Designing a minibinder against Chlamydia shikimate kinase

How does a small protein get a grip on a surface where oily and charged side chains lie next to one another? Covering the oily ones is generally favorable, but a charge stripped of its water needs something in return. That was the problem posed by a patch of helix and loop on our target, shikimate kinase from Chlamydia.

The target had this sequence: MNIFLCGLPTVGKTLFGKAFAKYLSISFFDIDDLIVSNYSNKLYSSAREVFQAVGEKEFASLEVQALLALPPNHSIIALGGGTIMHQEAFDIIKNKGTLVYLSLPITDIYKRLLQRGLPARFEKAASVKEVLQQRINRMQCIADYHFPLNHVNLLDEHSLSSACESLNTLLNL

The starting binder, 63 residues long, had this one: MSFKEFIALLKKIGLNSKEIELAKRLFRELAARHGKTAETFDINSDQAWEIFKRAEGLEGYDQ

In silico complex, binder last:
């Protein structure tokens, strides 16, 4: 089985996912990176650029294609912020592995948004609070496991290692 | 971050008109404490967070 990581933007899915893959000695994939690398127009270097070029509906189709191309097992996959909002993508994820929701308190998310600005996926939203709440509700409902990251220092090797051990125990690996 | 940029961001986050008016007042008060007007004063991320907390009624979260 694969292990899929979802969470709001800024939670640290990629940084933590890479650490966990290293801890388990298995492959790591980031869906956004796969989309960029597979996209026919190689002038785009980021998922943000692809999203802006094709829009939400086509980007969801690209997400599905990337998910279908994943190995059958032995991987850690960081999902994009909106990936689990699409039923077809969710069905593929459930068929290929286990879904872990990496969470932060909403106040930590607001603090990070005020520090760094809005991610591209939120630039056209009428209300960022409503989008964030909708995504939190979805992830809480559909994830097989919930794993809080609010007391993990992603820049401290000891803290990362301890968090990986805790997640390994939670997942009974 | 300028006054205009900050208020635009708060509206985008989804603060209501009451919360926005409080945030504007708090920004102007902070600017005045630094001898500036809202138009001449920029805030850093810590100052933005403090104003946001007070405007949203989230003052307990840093405890």
């Amino acid at each position: 089985m694969n292990i899929f990581l979802c969470g709001l933007p800024t939670v640290g899915k990629t940084l933590f996912g890479k650490a966990f893959a290293k801890y388990l000695s298995i492959s790591f994939f980031d869906i956004d990176d796969l989309i960029v690398s597979n996209y026919s127009n190689k002038l785009y270097s980021s998922a943000r650029e692809v999203f802006q070029a094709v829009g939400e509906k086509e980007f969801a189709s690209l997400e599905v294609q990337a998910l279908l191309a994943l190995p059958p097992n032995h991987s850690i996959i960081a999902l994009g912020g909106g990936t689990i909002m699409h039923q077809e993508a969710f069905d593929i994820i459930k068929n290929k592995g286990t879904l872990v929701y990496l969470s932060l308190p909403i106040t930590d998310i607001y603090k990070r948004l005020l520090q760094r600005g809005l991610p591209a996926r939120f630039e056209k939203a009428a209300s960022v609070k409503e989008v964030l709440q909708q995504r939190i509700n979805r992830m809480q409902c559909i994830a097989d496991y919930h794993f809080p990251l609010n007391h993990v220092n992603l820049l401290d090797e000891h803290s990362l290692s301890s968090a990986c051990e805790s997640l390994n125990t939670l997942l009974n690996l | 971050m300028s006054f205009k940029e900050f208020i635009a961001l708060l509206k985008k986050i989804g603060l209501n008109s009451k919360e926005i008016e409080l945030a504007k007042r708090l920004f102007r008060e902070l600017a005045a404490r630094h001898g500036k007007t809202a138009e001449t004063f920029d805030i850093n991320s810590d100052q933005a967070w403090e104003i946001f907390k007070r405007a949203e009624g989230l003052e307990g979260y840093d405890q």

Every structure and effect described here was computed, and none was measured. A script chose the mutations, and each variant was built on the best design so far and compared with it. At the outset, the prediction could not place the binder on the target with confidence.

Variant 1. With Trp49Ala, in the binder's third helix, predicted binding suffered. The mutation cut a large aromatic side chain down to a methyl group. Neither this variant nor the starting design had a reliable position on the target, so contacts could not explain the loss. The tryptophan stayed.

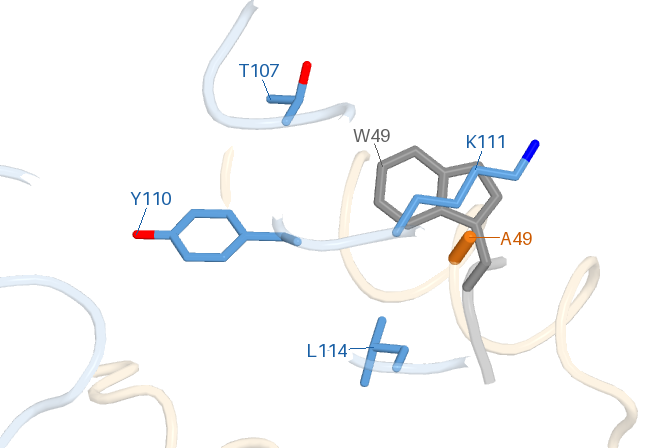
Binder mutation Trp49Ala, with the old side chain in gray, the new one in orange, and target residues Thr107, Tyr110, Lys111 and Leu114 in blue. Here and below, any dashes link polar atoms that lie close in one sampled model; a bond that most other predictions lack is treated as absent in the text.

Variant 2. For Leu58Gln, in a binder loop, the predicted outcome was essentially no change in affinity. A polar amide replaced a hydrocarbon side chain, but the binder's placement remained uncertain and there were no contacts to compare. The mutation was not kept.

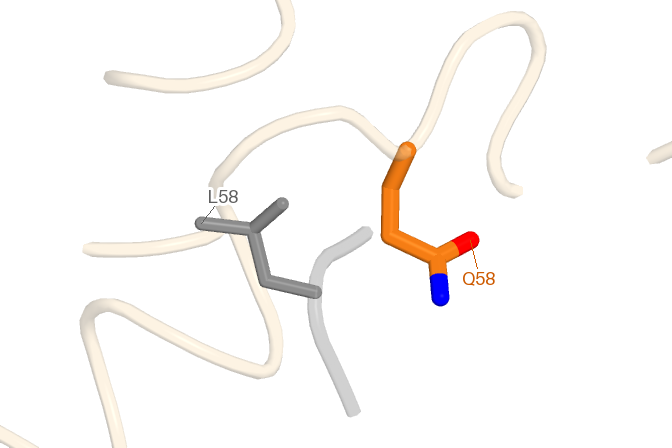
Binder mutation Leu58Gln, with the old binder laid onto the new pose and no target residue near enough to draw.

Variant 3. In silico, Tyr61Thr left affinity about where it was. This loop position near the binder's C terminus lost its ring and kept a hydroxyl, and still no clear binding mode emerged. The starting design remained the best so far.

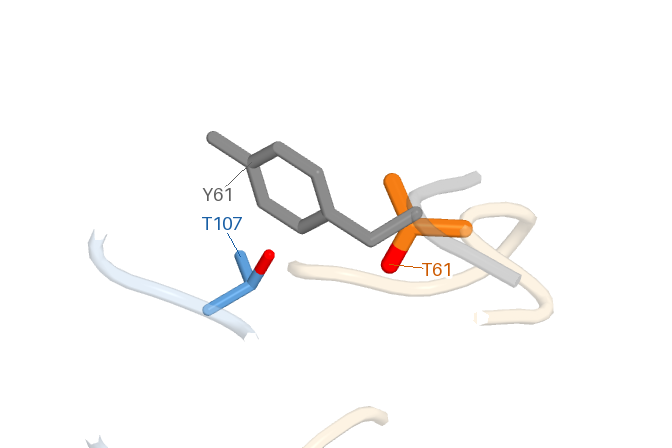
Binder mutation Tyr61Thr, shown with target Thr107.

Variant 4. Following Ile13Phe in the first helix and Tyr61Gln in the loop, predicted affinity turned out higher. Now there was an interface to look at. The binder's Phe13 lay against target Tyr110, Leu114, Leu118 and Val128, while its backbone hydrogen-bonded to Ser127 and to the backbones of Val128 and Lys129. Binder Gln61 made no lasting contact. A flat, nonpolar ring among hydrophobic neighbors seemed the likelier cause, although this variant alone could not separate the two mutations. Both were carried forward.

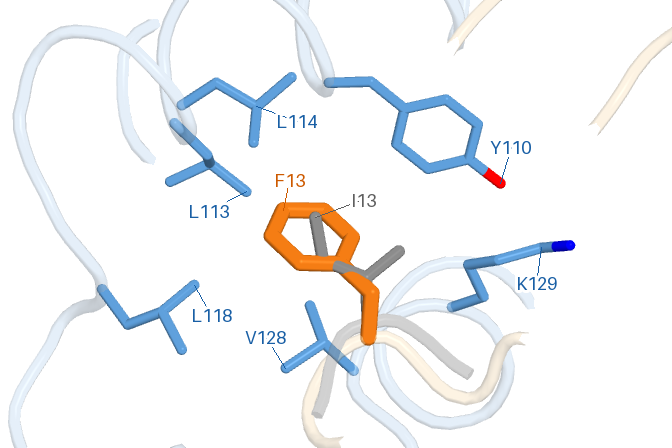
Binder mutation Ile13Phe, shown with target Tyr110, Leu113, Leu114, Leu118, Val128 and Lys129.

Variant 5. The combination of Phe13Leu, Leu15Asp and Glu56Met was expected to bind far less tightly than the best design so far. It removed the ring at position 13, put a negative charge on a loop residue that had only grazed target Lys129, and took away the salt bridge between that lysine and Glu56 of the binder's third helix. The binder could no longer be placed reliably. Any of the three might have contributed, and all were dropped.

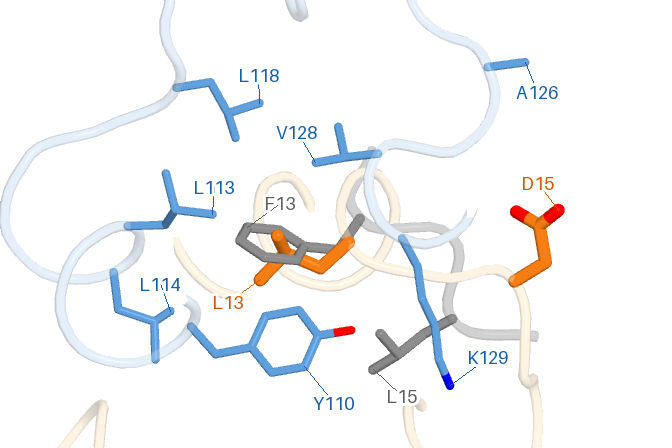
Binder mutations Phe13Leu and Leu15Asp, with target residues including Tyr110, Leu114, Val128 and Lys129.

Variant 6. Phe13Ile was compared with the best design so far, and its modelled binding was judged worse. Notice that this restored the original isoleucine while leaving Gln61 in place, so it isolated position 13. Without the ring against target Tyr110, Leu114, Leu118 and Val128, the defined binding mode disappeared. Isoleucine is hydrophobic too, so the size and flat shape of phenylalanine probably mattered. Phe13 stayed.

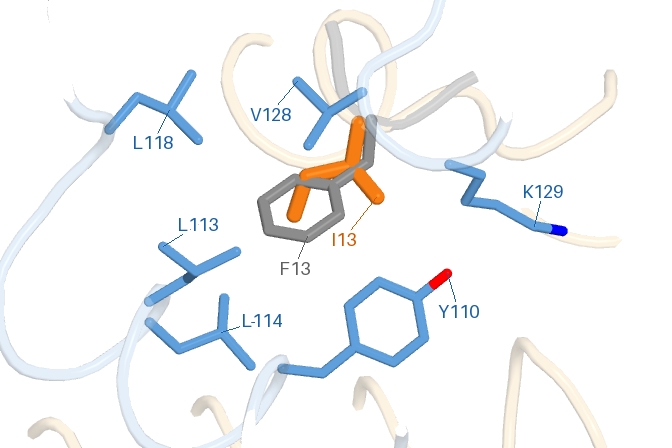
Binder mutation Phe13Ile, shown with target Tyr110, Leu113, Leu114, Leu118, Val128 and Lys129.

Variant 7. As for Met1Trp, Trp49Asp and Phe52Met together, predicted binding suffered badly. In the binder's third helix, Trp49 had covered target Thr107, Tyr110, Lys111 and Leu114, and Phe52 had rested on Tyr110 and Leu114. The binder's Met1 had only brushed Leu114. Afterwards there was no dependable pose. Trading two rings for a small acid and a flexible chain plausibly spoiled the hydrophobic packing, though the three effects could not be separated. None of the mutations was kept.

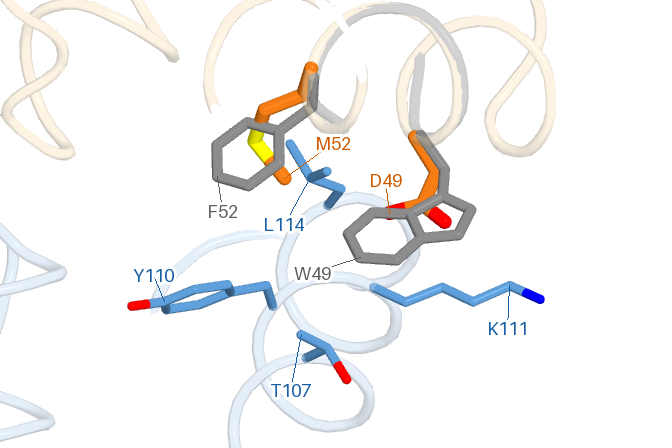
Binder mutations Trp49Asp and Phe52Met, laid onto the earlier design's pose, with target Thr107, Tyr110, Lys111 and Leu114.

Variant 8. For Leu9Phe and Lys12Trp in the first helix, with Asp42Thr in a loop, the prediction was a gain of affinity. Binder Leu9 had touched target Leu114 and Leu118, whereas Phe9 met Leu113, Leu114 and Gly117. Binder Lys12 had leaned on target Glu123 and hydrogen-bonded to the backbone at Phe122, Glu123, Ala125 and, through its own backbone, Val128. Trp12 gave up those bonds and nestled against Leu118, Pro119, Phe122 and Val128. Position 42 had no steady contact either way. Elsewhere, binder Met1, Phe6 and Ala48 settled onto target Leu114, while binder Phe13 let go of Leu114 and Leu118, and binder Ser45 left Gln115. Broader nonpolar burial may have outweighed the lost hydrogen bonds, but no single mutation could take the credit. All three were carried forward.

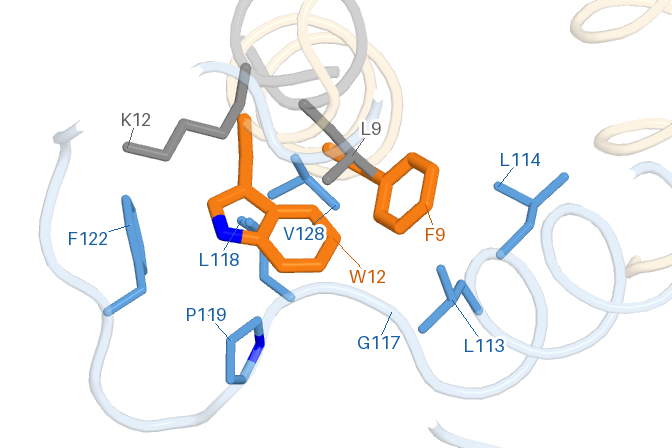
Binder mutations Lys12Trp and Leu9Phe, shown with target Leu113, Leu114, Gly117, Leu118, Pro119, Phe122 and Val128.

Variant 9. The variant carrying Phe13Asn, Gly14Asn and Phe52Leu was expected to bind much less tightly than the best design so far. Binder Phe13 had been pressed against target Tyr110, Val128 and Lys129, and Phe52 against Tyr110 and Leu114, while the loop glycine had just reached target Ser127. The placement now became uncertain. Losing two rings beside Tyr110 was one plausible reason, and replacing glycine might also have strained the loop. The set was discarded.

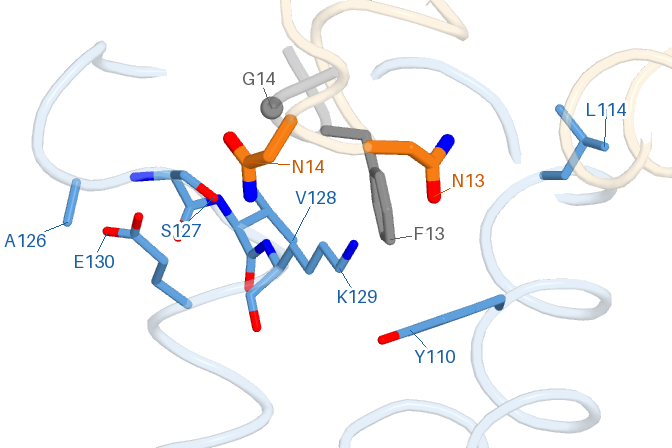
Binder mutations Phe13Asn and Gly14Asn, laid onto the earlier design's pose, with target residues including Tyr110, Ser127, Val128 and Lys129.

Variant 10. When Met1Phe, Phe9Met and Phe13Tyr were weighed against the best design so far, computed binding was judged far worse. All three binder positions had been in contact: Met1 with target Leu114, Phe9 with Leu113, Leu114 and Gly117, and Phe13 with Tyr110, Val128 and Lys129. These look like mild substitutions, yet no clear pose survived. Tyrosine's hydroxyl may have been hard to bury, but the other two mutations could equally have been responsible. None was retained.

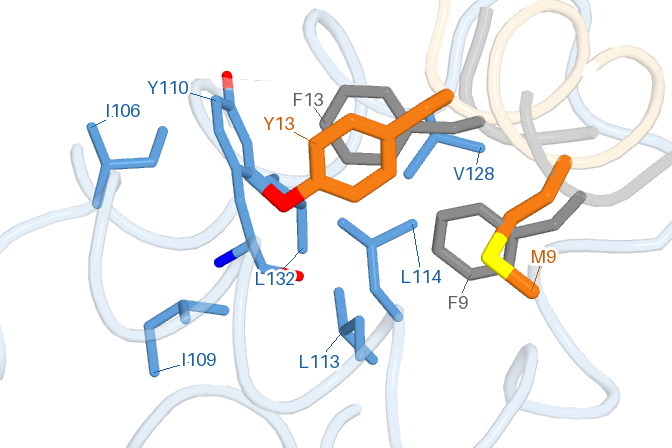
Binder mutations Phe13Tyr and Phe9Met, with target residues including Tyr110, Leu113, Leu114, Val128 and Leu132.

Variant 11. In silico, Phe9Lys with Phe13Met lowered affinity sharply. One mutation put a charge where the binder had faced target Leu113 and Leu114, and the other put a flexible chain where a rigid ring had met Tyr110 and Val128. The prediction lost its defined interface, consistent with a preference for aromatic rings along this helix. Both phenylalanines stayed.

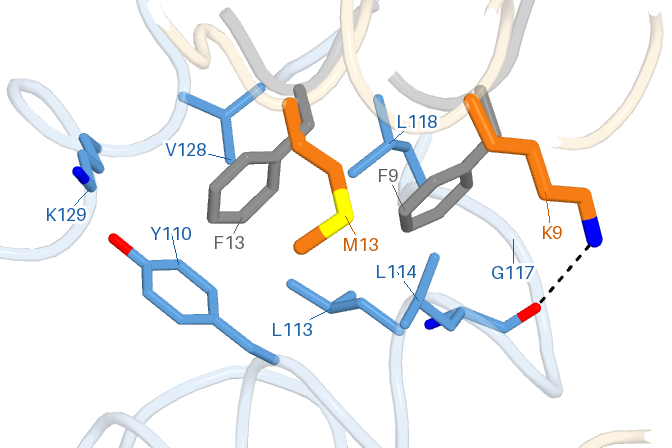
Binder mutations Phe13Met and Phe9Lys, with target residues including Tyr110, Leu113, Leu114, Gly117 and Val128.

Variant 12. After Gln47Glu, in the third helix, predicted affinity turned out about the same. Neither the amide nor the acid made steady contact with the target, which probably explained why the added charge mattered so little. The binder kept Gln47.

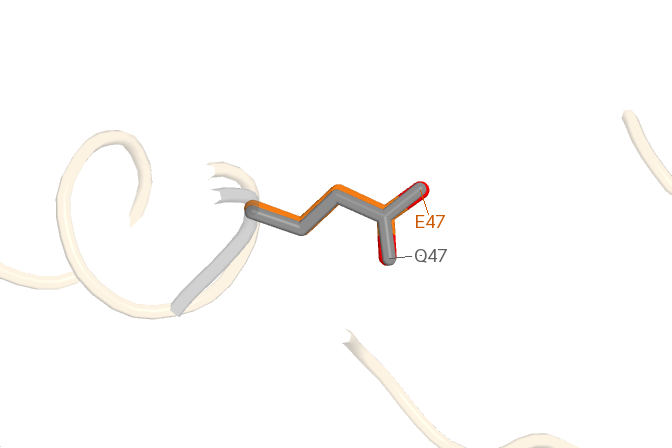
Binder mutation Gln47Glu, with no target residue close enough to draw.

Variant 13. The pair Phe13Ser and Glu56His was predicted to bind far less tightly than the best design so far. Serine offered little to replace the ring against target Tyr110, Val128 and Lys129, and histidine could not reproduce the salt bridge to Lys129. No trustworthy pose remained. The earlier isoleucine result made position 13 a natural suspect, without clearing the histidine. Both mutations were dropped.

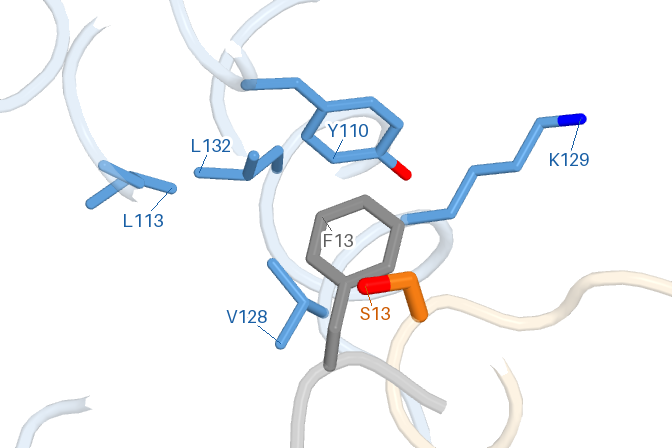
Binder mutation Phe13Ser, shown with target Tyr110, Leu113, Val128, Lys129 and Leu132.

Variant 14. Leu30Val was set against the best design so far, and its modelled binding was judged roughly equivalent. This residue sat in the binder's second helix and had no persistent target contact before or after, so shortening it apparently left the interface alone. The leucine was retained.

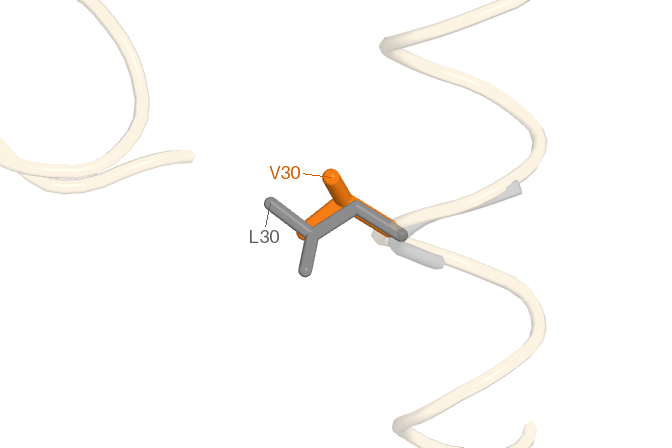
Binder mutation Leu30Val, with no target residue within drawing distance.

Variant 15. With Phe9Val, Trp49Glu and Phe52Met, predicted binding suffered heavily. All three binder rings had touched target Leu114, and those at 49 and 52 had also met Tyr110. Without them, the binder had no settled position. The likely reading was that too much hydrophobic cover had gone at once, although each mutation's share was unknown. None was carried forward.

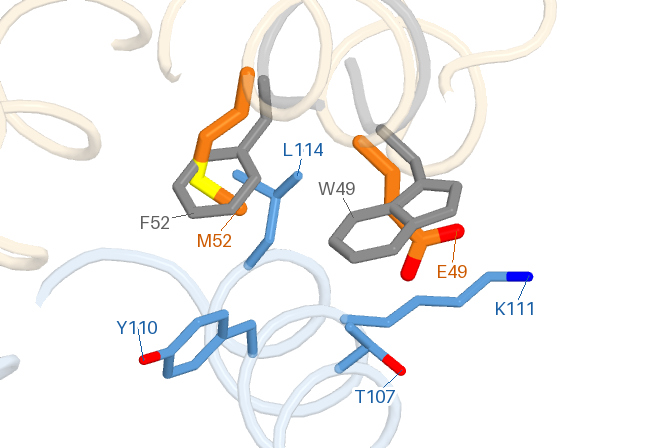
Binder mutations Trp49Glu and Phe52Met, laid onto the earlier design's pose, with target Thr107, Tyr110, Lys111 and Leu114.

Variant 16. For Glu56Met alone, the predicted outcome was a gain of affinity. The binder's glutamate had formed a salt bridge with target Lys129, and methionine lay against that same residue instead. Why might that help? Lysine carries its charge at the end of a long hydrocarbon stem, and packing beside it may have paid better than a salt bridge competing with water. This mutation had also been part of variant 5, which showed how a group's result can mislead us about one member. This time it was kept.

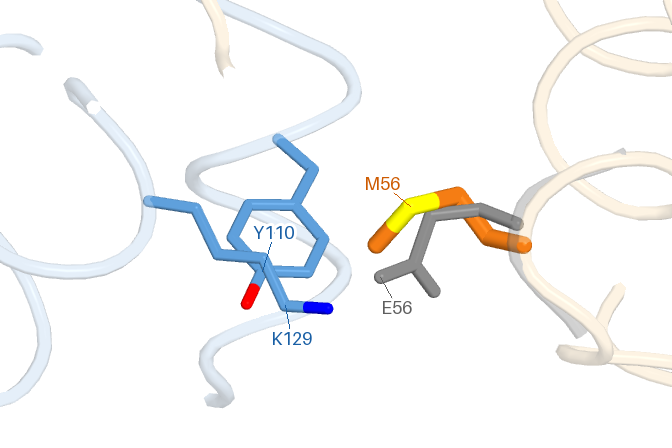
Binder mutation Glu56Met, shown with target Tyr110 and Lys129.

Variant 17. In silico, Lys18Glu did not appreciably alter affinity. It reversed a charge in the binder's second helix, but neither side chain steadily engaged the target, which presumably explained the indifference. The lysine stayed.

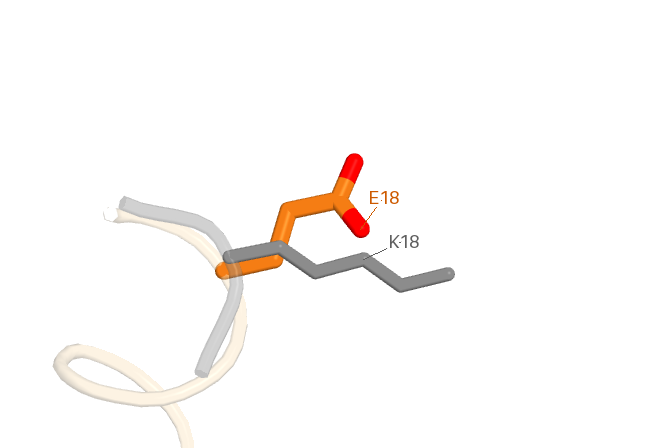
Binder mutation Lys18Glu, with no target residue near enough to show.

The best design overall was therefore variant 16, carrying Leu9Phe, Lys12Trp, Ile13Phe, Asp42Thr, Glu56Met and Tyr61Gln. Its predicted binding was far better than that of the starting design, and its interface was modelled with confidence.

Here was its sequence: MSFKEFIAFLKWFGLNSKEIELAKRLFRELAARHGKTAETFTINSDQAWEIFKRAMGLEGQDQ

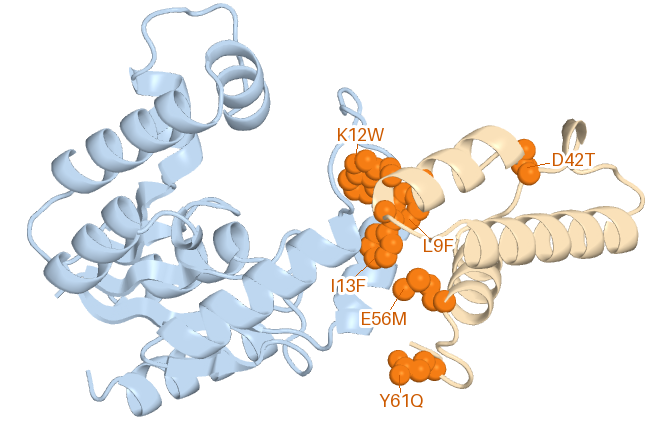
The whole final complex, with the target in pale blue, the binder in pale orange, and side chains that differ from the start as orange spheres.

So what did this target want from a binder? The predictions favored an aromatic face built from the first and third helices. On the first, the clearest preference was for phenylalanine at 13, its side chain against target Tyr110, Val128 and Lys129 and its backbone hydrogen-bonded to the stretch from Ser127 to Lys129. Binder Phe9 covered target Leu113, Leu114 and Gly117, and Trp12 covered Leu118, Pro119, Phe122 and Val128, though these two rings were only ever supported by grouped changes.

On the third helix, the predictions favored keeping large rings, Trp49 and Phe52, over target Tyr110 and Leu114, with only position 49 tested alone. They also preferred methionine to glutamate at 56, beside target Lys129. Smaller nonpolar contributions in the final model came from binder Phe6 and Ala48 on target Leu114, and from binder Leu58 on Tyr110.

What the predictions disfavored was disturbing those rings. Every variant that replaced Phe9, Phe13, Trp49 or Phe52 fared worse, whether the newcomers were charged, polar or simply other hydrophobic residues. Changes away from the interface, at binder positions 18, 30 and 47, made little predicted difference.